# Minibinder mutations against ribosomal RNA large subunit methyltransferase H

The target was ribosomal RNA large subunit methyltransferase H.

Target sequence: MKCRLIATGERAPSWVAQGFAEYQKRLSHWMPLELVEIEPGLRGKGRDAQRATDDEGRRVLAALPKNAYVVALDVPGRPLSSEQLAQRMEHWRGQGRDLALLIGGPEGHSAEVLKSASESWSIGPLTLPHMLVRLIVAEQLYRAAAMLANHPYHRA

Starting binder sequence: SLAELFKRLGPSKEDRRELKSVLEESLADYAAQQAAAGDEDEESARAYEEQYRNLLELHDWLSQ

Co-folded model of the target and the binder:
């Protein structure tokens, strides 16, 4: 199972990118993780937040793998412990489909994107820094993979 | 853990300060979110507690 993490937002600072690449490397044999960055839409000129969100959503959907199992990261979604995430990852792998994990822009996901999602996962409050989300996701995925492989990382 | 990773990467003083600053807002909101969740859903409460502890560990390291 391959995973495409589709992240709407600004380019990450170097320390976020280095941390992400470390977990990406650790996941490479169990679940290859690809990052796709979607540039945020223009906000400003008085009225464009929903148009920006809808535009971001169209570009997210265009970046989906064929026949993807889609999980949206969304504040109202379900929070998961490491154990619960490991159970979900087994379910996702059992679908025989590639996984797409979606990180929305500042206002979250468009309605069209949420409609495409098979489930929603909450990793924290809206004030969680957007560029940090991808790093948290990568670490959580690796911890869950380590649990499924009985690797000591998850017990640390 | 994120803290263990960052210890190994050895981030610059500026990177540590930036991360500490952004985490402080989120940790306060996590605490409020945990309190609002209450005991209605034990599995969700456990998940929020784990998320909070992971970020708190990182923030504690950054404060050293």
């Amino acid at each position: 199972m391959k995973c495409r993490l589709i992240a709407t937002g600004e380019r990450a600072p170097s320390w976020v990118a280095q941390g992400f690449a470390e977990y990406q490397k650790r996941l490479s044999h169990w679940m290859p993780l690809e990052l796709v960055e979607i540039e945020p839409g223009l906000r400003g000129k008085g009225r464009d937040a929903q148009r920006a969100t809808d535009d971001e959503g169209r570009r997210v959907l265009a970046a989906l793998p064929k026949n993807a199992y889609v999980v949206a990261l969304d504040v109202p979604g379900r929070p998961l412990s490491s154990e619960q995430l490991a159970q979900r990852m087994e379910h996702w792998r059992g679908q025989g489909r590639d996984l797409a994990l979606l990180i929305g822009g500042p206002e979250g996901h468009s309605a069209e994107v949420l409609k495409s999602a098979s489930e929603s996962w909450s990793i924290g409050p809206l004030t969680l820094p957007h560029m940090l989300v991808r790093l948290i996701v990568a670490e959580q995925l690796y911890r869950a993979a380590a649990m499924l492989a009985n690797h000591p990382y998850h017990r640390a | 853990s994120l803290a263990e990773l960052f210890k190994r990467l050895g981030p610059s003083k500026e990177d540590r300060r930036e991360l500490k600053s952004v985490l402080e807002e989120s940790l306060a909101d996590y605490a409020a979110q945990q309190a609002a969740a209450g005991d209605e859903d034990e599995e969700s409460a456990r998940a929020y507690e784990e998320q909070y502890r992971n970020l708190l560990e990182l923030h504690d390291w950054l404060s050293q």

All structures and binding effects here were predicted by computation, not measured in a laboratory.

## L23H + Q33R + E50Y

In the starting binder, L23 grazed target L132, Q33 grazed target G124 and P125, and E50 hydrogen-bonded to target S82. The variant was predicted to diminish binding. It could not be placed reliably on the target, so no contacts explained the loss. The starting design remained the template, the best design so far and the base for the next variant.

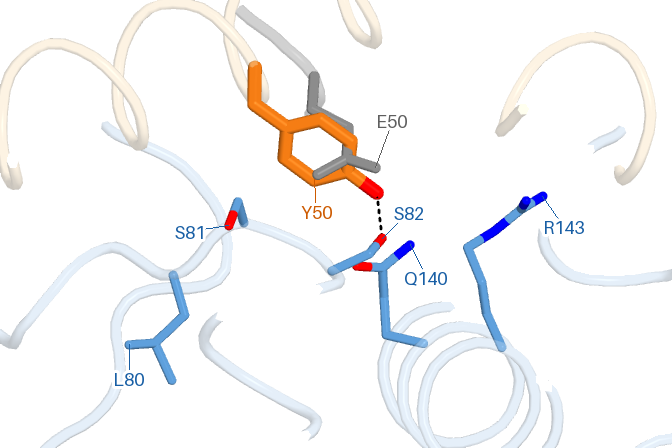
E50Y near target S81, S82 and Q140, with the old side chain in gray, the new one in orange and target residues in blue. In every panel, a dashed line is a polar contact in that particular model; some don't hold up in repeat predictions, and the text doesn't count them.

## L2E + R8L + E43D

Binder L2, in helix 1, lay against target Y23, L135 and E139. R8 formed a salt bridge with target E22, and E43 hydrogen-bonded to target Q84. Together the mutations were predicted to be very harmful. No dependable model of the complex emerged, though a glutamate beside target E139 and the loss of arginine's charge were both plausible costs.

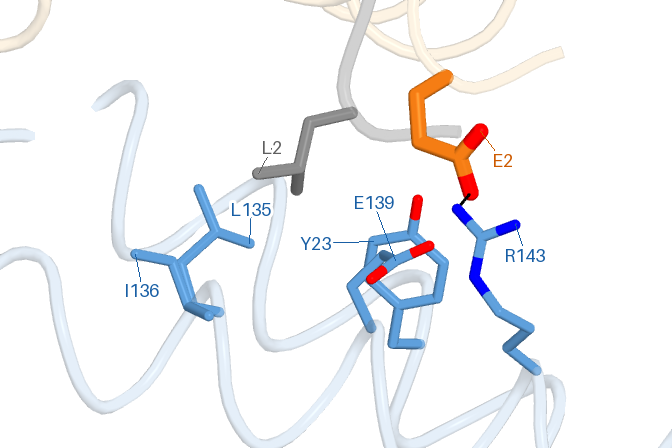
L2E with target Y23, L135 and E139.

## L2G + L9Q + L19Y

Three binder leucines changed: L2 by target Y23, L135 and E139, L9 by target Q18, and L19 by target W15. Predicted binding was sharply diminished. The binder's placement was uncertain, but removing two hydrophobic side chains while enlarging a third may have spoiled the fit of helices 1 and 2.

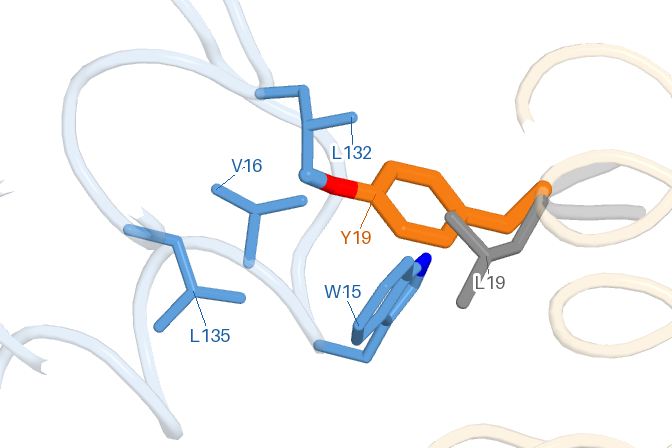
L19Y with target W15, L132 and L135.

## L5V + A28P + E43D

Binder L5 touched target G19, E22 and Y23, A28 had no lasting target contact, and E43 hydrogen-bonded to target Q84. This combination was predicted to be helpful and became the template.

V5 rested on target Y23 and E139, D43 made a backbone hydrogen bond to target Q84, and P28 stayed off the interface. Binder R8 gained a hydrogen bond to target Y23. The smaller valine may have let helix 1 settle differently, although no mutation was tested alone.

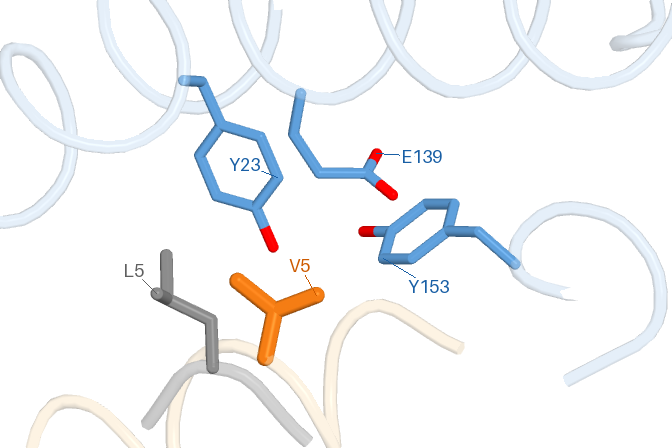
L5V near target Y23, E139 and Y153, with the old binder superimposed on the new pose.

## R8A + A47F + Y48D

Binder R8 bonded to target E22 and Y23. In helix 3, A47 sat against target P79, L80 and S81, and Y48 also touched that proline. The changes were predicted to diminish binding greatly.

The binder shifted, with F47 reaching target S122 through G124, D48 leaving target P79, and A8 losing contact. A phenyl ring was probably too large for alanine's place, while the other mutations gave up existing interactions.

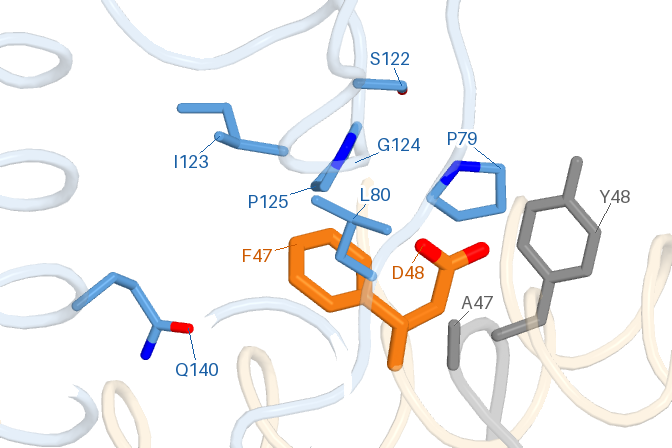
A47F + Y48D with target P79, L80 and S122 through P125.

## L2F + S26R + A47I

In the template, L2 brushed target I136 and E139, S26 touched target L126, and A47 met the target loop around L80. The variant was predicted to be harmful.

F2 made only slight contact, the new arginine hydrogen-bonded to the backbone of target T127, and I47 kept alanine's partners. However, binder Y30 and D43 lost their hydrogen bonds to target I123 and Q84, suggesting that the added bulk displaced neighboring residues.

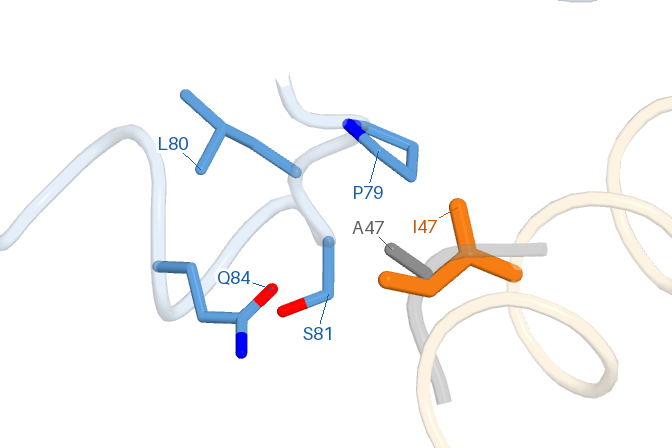
A47I beside target P79, L80, S81 and Q84.

## L19I

Binder L19, in helix 2, made only glancing contact with target L132. Isoleucine was predicted to boost binding and was carried forward.

I19 packed against both W15 and L132 of the target, and binder E18 gained contact with target P129. Isoleucine is the same size as leucine but branches nearer the backbone, so the gain likely came from a better shape match with this hydrophobic patch.

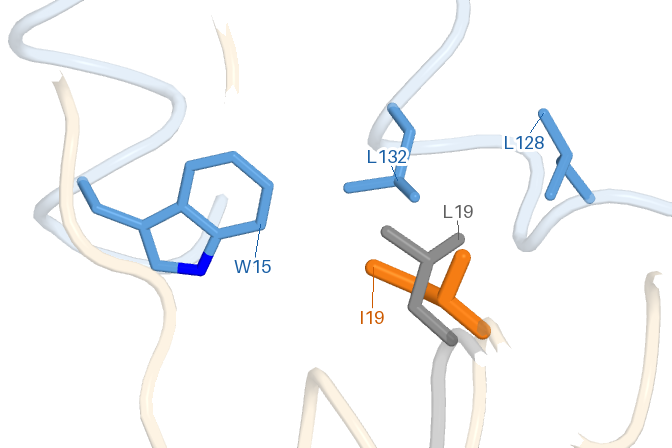
L19I with target W15, L128 and L132.

## V5Y + S44D + A45E

Binder V5 rested on target Y23 and E139, S44 skimmed target P79, and A45 had no stable partner. These mutations were predicted to diminish binding.

Y5 added a hydrogen bond to the backbone of target G19, and D44 formed a salt bridge with target R78. Packing elsewhere was both gained and lost, and the contacts did not readily explain the decline.

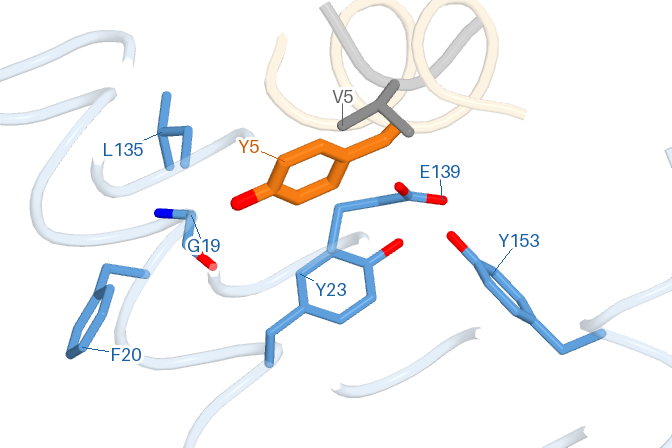
V5Y with target G19, Y23, L135 and E139.

## S44A + L58A

In binder helix 3, S44 lightly touched target P79, while L58 made no lasting target contact. The two alanines were predicted to be helpful, and both entered the template.

A44 only grazed target R78 and P79, and A58 remained off the interface. Helix 1 rearranged its contacts, with binder S1 gaining a backbone hydrogen bond to target E139. The benefit may have been indirect, perhaps because alanine favors a helix more than serine does.

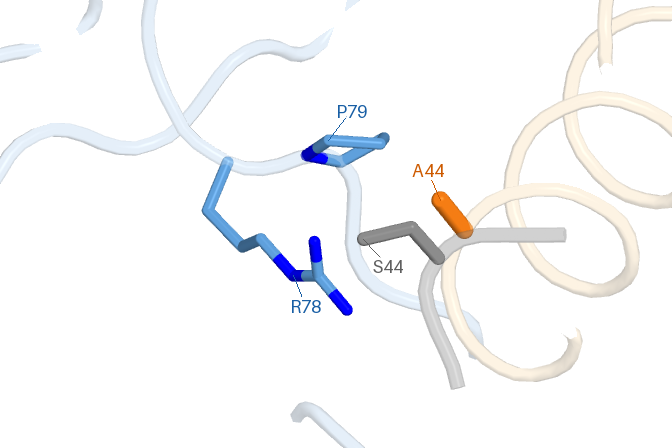
S44A next to target R78 and P79.

## L9I + K13E + S26A

Binder L9 touched target Q18 and G19, K13 had no steady partner, and S26 hydrogen-bonded to the backbone of target T127 and L128. Predicted binding was diminished.

I9 touched target W15 and Q18, E13 stayed free, and A26 lost the serine's bonds. Binder V5 also lost packing against target L135 and E139. Either loss could have mattered in this setting.

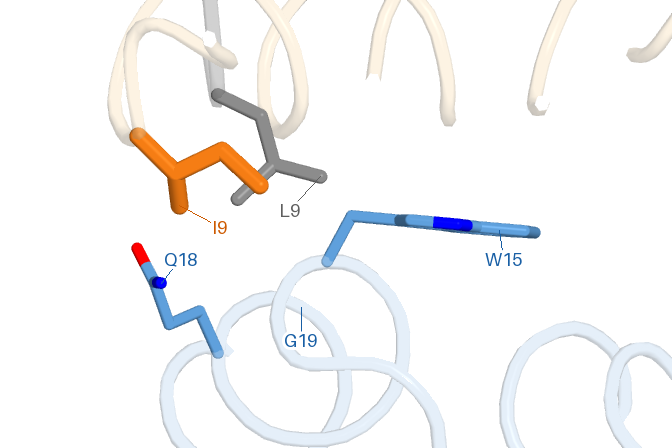
L9I with target W15, Q18 and G19.

## R8A + Q51I + D60N

Binder R8 lay near the like-charged target R26, and D60 was off the interface. Q51 hydrogen-bonded to the backbone of target S122 and touched target I123. The set was predicted to be harmful.

I51 exchanged the hydrogen bond for packing against target I123 and Q140, while A8 and N60 made no stable contacts. Any relief of charge repulsion was apparently outweighed, though the contacts did not show by what.

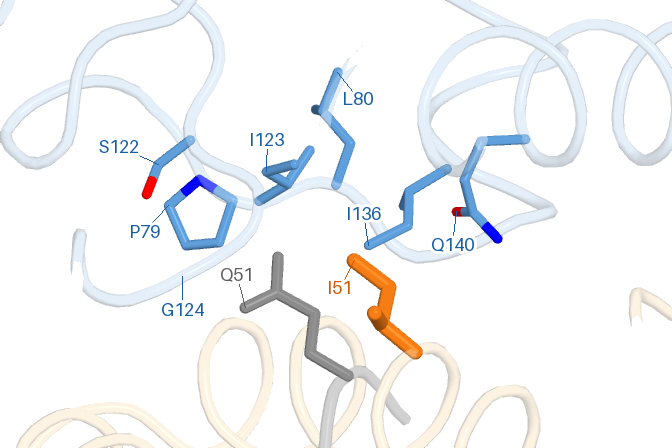
Q51I with target S122, I123, I136 and Q140.

## E18H + A47S + Y48F

Binder E18 hydrogen-bonded to target W15, and A47 and Y48 lay against the target loop at P79. This variant was predicted to be strongly harmful.

H18 kept the bond to target W15, F48 still touched target P79, and S47 added hydrogen bonds to target P79, S81 and Q84. Binder S26 and D43 each lost a hydrogen bond. Serine's new bonds may not have repaid the cost of burying a hydroxyl in a tight site.

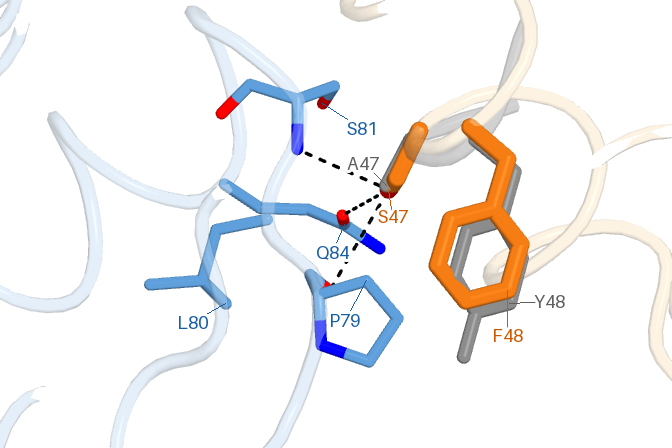
A47S + Y48F with target P79, L80, S81 and Q84.

## V5I + R8E + Y30W

Binder V5 touched target Y23, L135 and E139, and R8 was near target R26. Y30 hydrogen-bonded to the backbone of target I123 and lay along the following loop. The mutations were predicted to diminish binding severely.

W30 retained packing but lost the hydrogen bond, and I5 touched target E22 and Y23. E8 paired with target R26 but approached the like-charged target E22. Both the missing tyrosine hydroxyl and this new repulsion may have contributed.

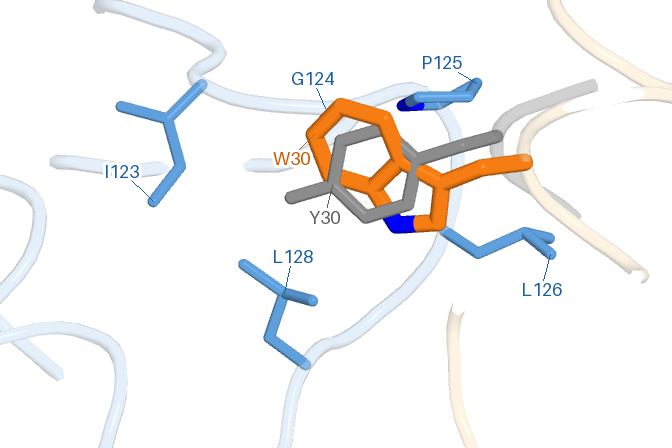
Y30W along target I123, G124, P125 and L128.

## L2F + F6K + Y30F

Binder L2 contacted target I136, F6 lay against target W15, and Y30 bonded to the backbone of target I123. The combination was predicted to be highly harmful. No reliable binding arrangement was found. Likely costs included a charge in place of an aromatic ring and, again, the absence of the tyrosine hydroxyl.

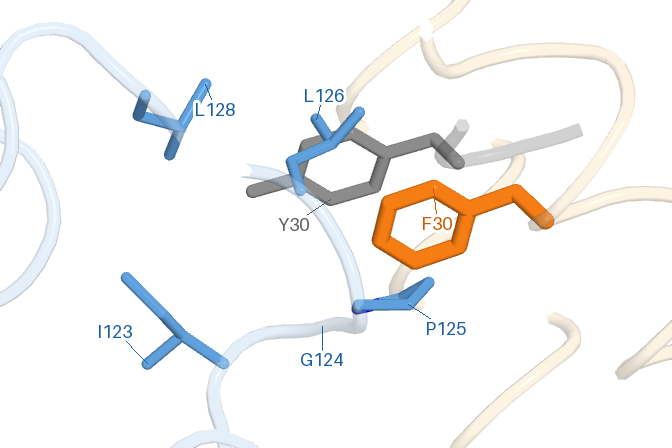
Y30F along target I123, G124, P125 and L128.

## A45L + Q51I

Binder A45 had no lasting target contact, while Q51 bonded to target S122 and touched target I123. The pair was predicted to be harmless, leaving binding about the same, and was not adopted.

L45 stayed off the interface, and I51 lay against target I123 and Q140. The new packing may have roughly offset the lost hydrogen bond, which cast suspicion on R8A or D60N in the earlier Q51I variant.

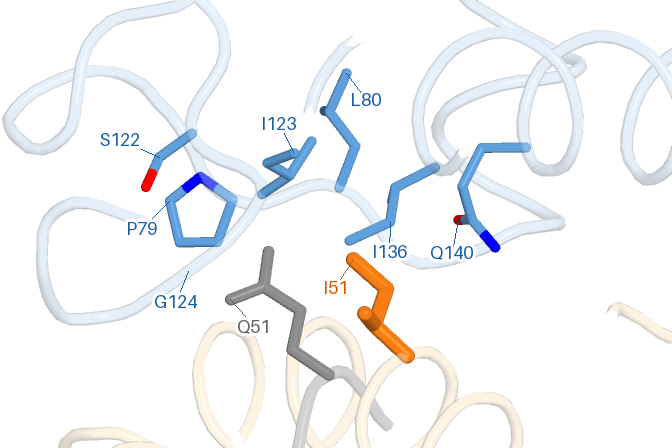
Q51I near target S122, I123 and Q140.

## D41I

D41, in the binder loop before helix 3, formed a salt bridge with target R78. This single mutation was predicted to diminish binding greatly.

I41 found no stable partner, and binder D43 lost its backbone hydrogen bond to target Q84. The charge pair probably anchored this end of the binder, a role that a hydrophobic side chain could not fill.

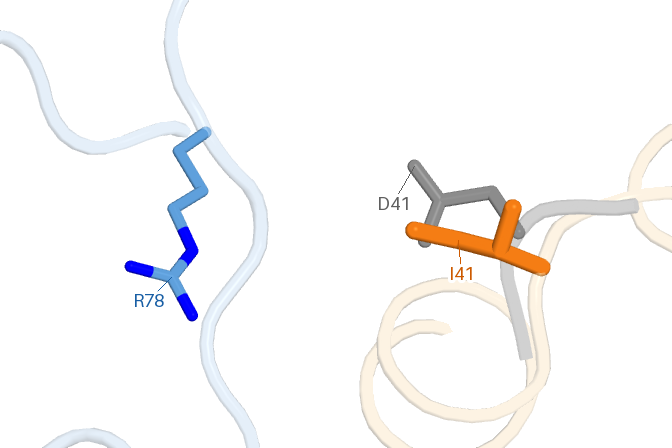
D41I with target R78.

## D29L

Binder D29, in helix 2, touched target P125 and hydrogen-bonded to target T127. On its own, leucine was predicted to be harmful.

L29 kept only the proline contact. Binder S26 also lost its bond to target T127, and E18 lost its hold on target W15. Polar interactions seemed to have been surrendered without new packing in return.

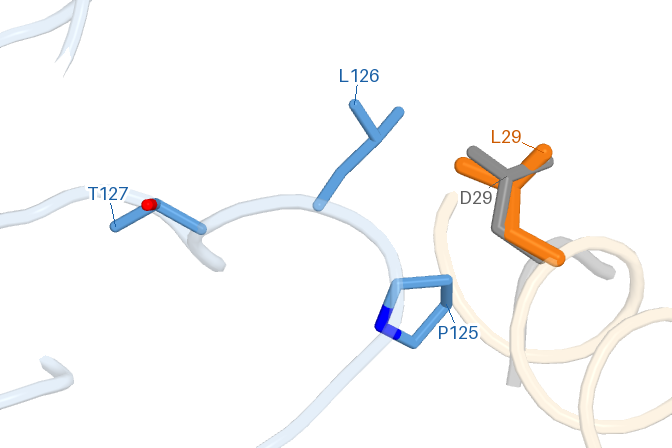
D29L with target P125, L126 and T127.

## S26A + D29L + Q51I

All three binder residues made hydrogen bonds: S26 to target T127 and L128, D29 to target T127, and Q51 to target S122. Replacing them together was predicted to boost binding, and the variant became the template.

L29 now spread across target P125, T127 and L128, A26 lightly touched target L128, P129 and L132, and I51 packed against target I123 and I136. Each mutation had appeared before without a gain. Alanine may have let the leucine one helical turn away settle against the loop, making a continuous hydrophobic surface, although the share of I51 was not isolated.

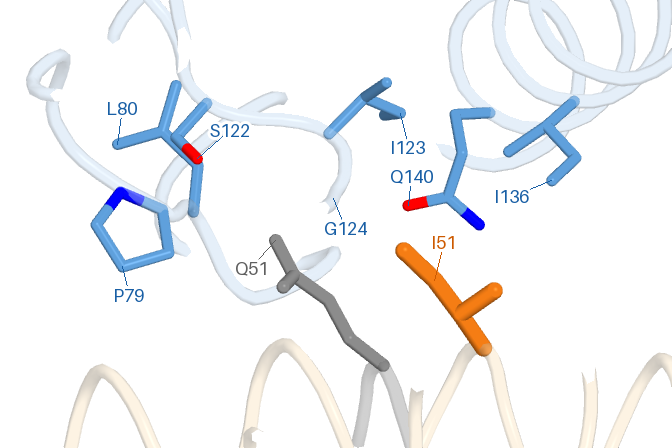
Q51I among target S122, I123, I136 and Q140.

## R8K + L9V + E50N

Binder R8 formed a salt bridge with target E22, L9 touched target Q18, and E50 hydrogen-bonded to target S82. The mutations were predicted to be harmless but offered no clear gain, so the template stayed.

K8 and V9 preserved those contacts, while N50 bonded to target Q140 instead. Conserved chemistry in helix 1 and an exchange of polar partners probably accounted for the even result.

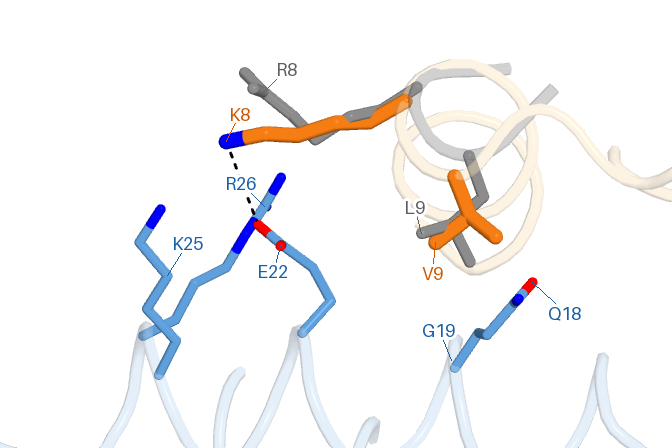
R8K + L9V with target Q18, E22, K25 and R26.

## Final design: L5V + L19I + S26A + A28P + D29L + E43D + S44A + Q51I + L58A

The best design came from the S26A + D29L + Q51I variant. It was predicted to bind far better than the start, and its interface was modelled with confidence.

Final binder sequence: SLAEVFKRLGPSKEDRREIKSVLEEALPLYAAQQAAAGDEDEDAARAYEEIYRNLLEAHDWLSQ

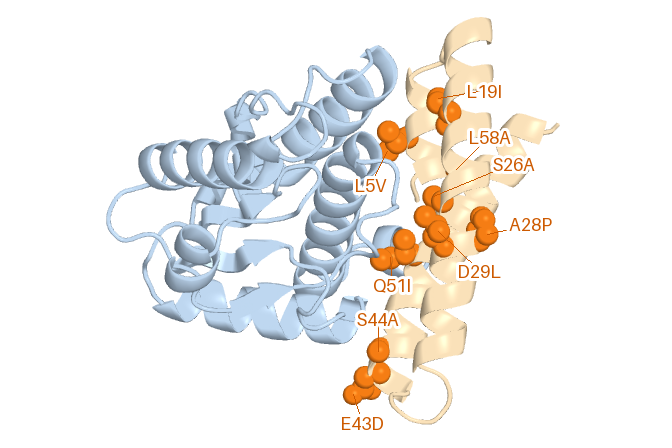
The final complex, with the target in pale blue, the binder in pale orange and side chains that differ from the start as orange spheres.

## What the target wants from a binder

The predictions favored closely fitted hydrophobic side chains. Binder L2, V5, F6, I19 and V22 covered the target surface around W15, Y23, L132 and L135, with isoleucine preferred to leucine at position 19. Binder A26, L29 and I51 were favored as a group, facing the target's I123 to P129 loop and I136, whereas L29 alone was disfavored.

Among polar interactions, the salt bridge from binder D41 to target R78 had the clearest support. Evidence from combined mutations also favored tyrosine at binder position 30, bonding to the backbone of target I123, and arginine or lysine at position 8, near target E22. Binder position 47 fared best as a small alanine against target P79 and L80.

The predictions argued against replacing binder L2, putting a charge at position 6, enlarging V5, or adding bulk or polarity at position 47, though each was tested only alongside other mutations. Extra hydrogen bonds were not enough to boost predicted binding when existing contacts were lost around them.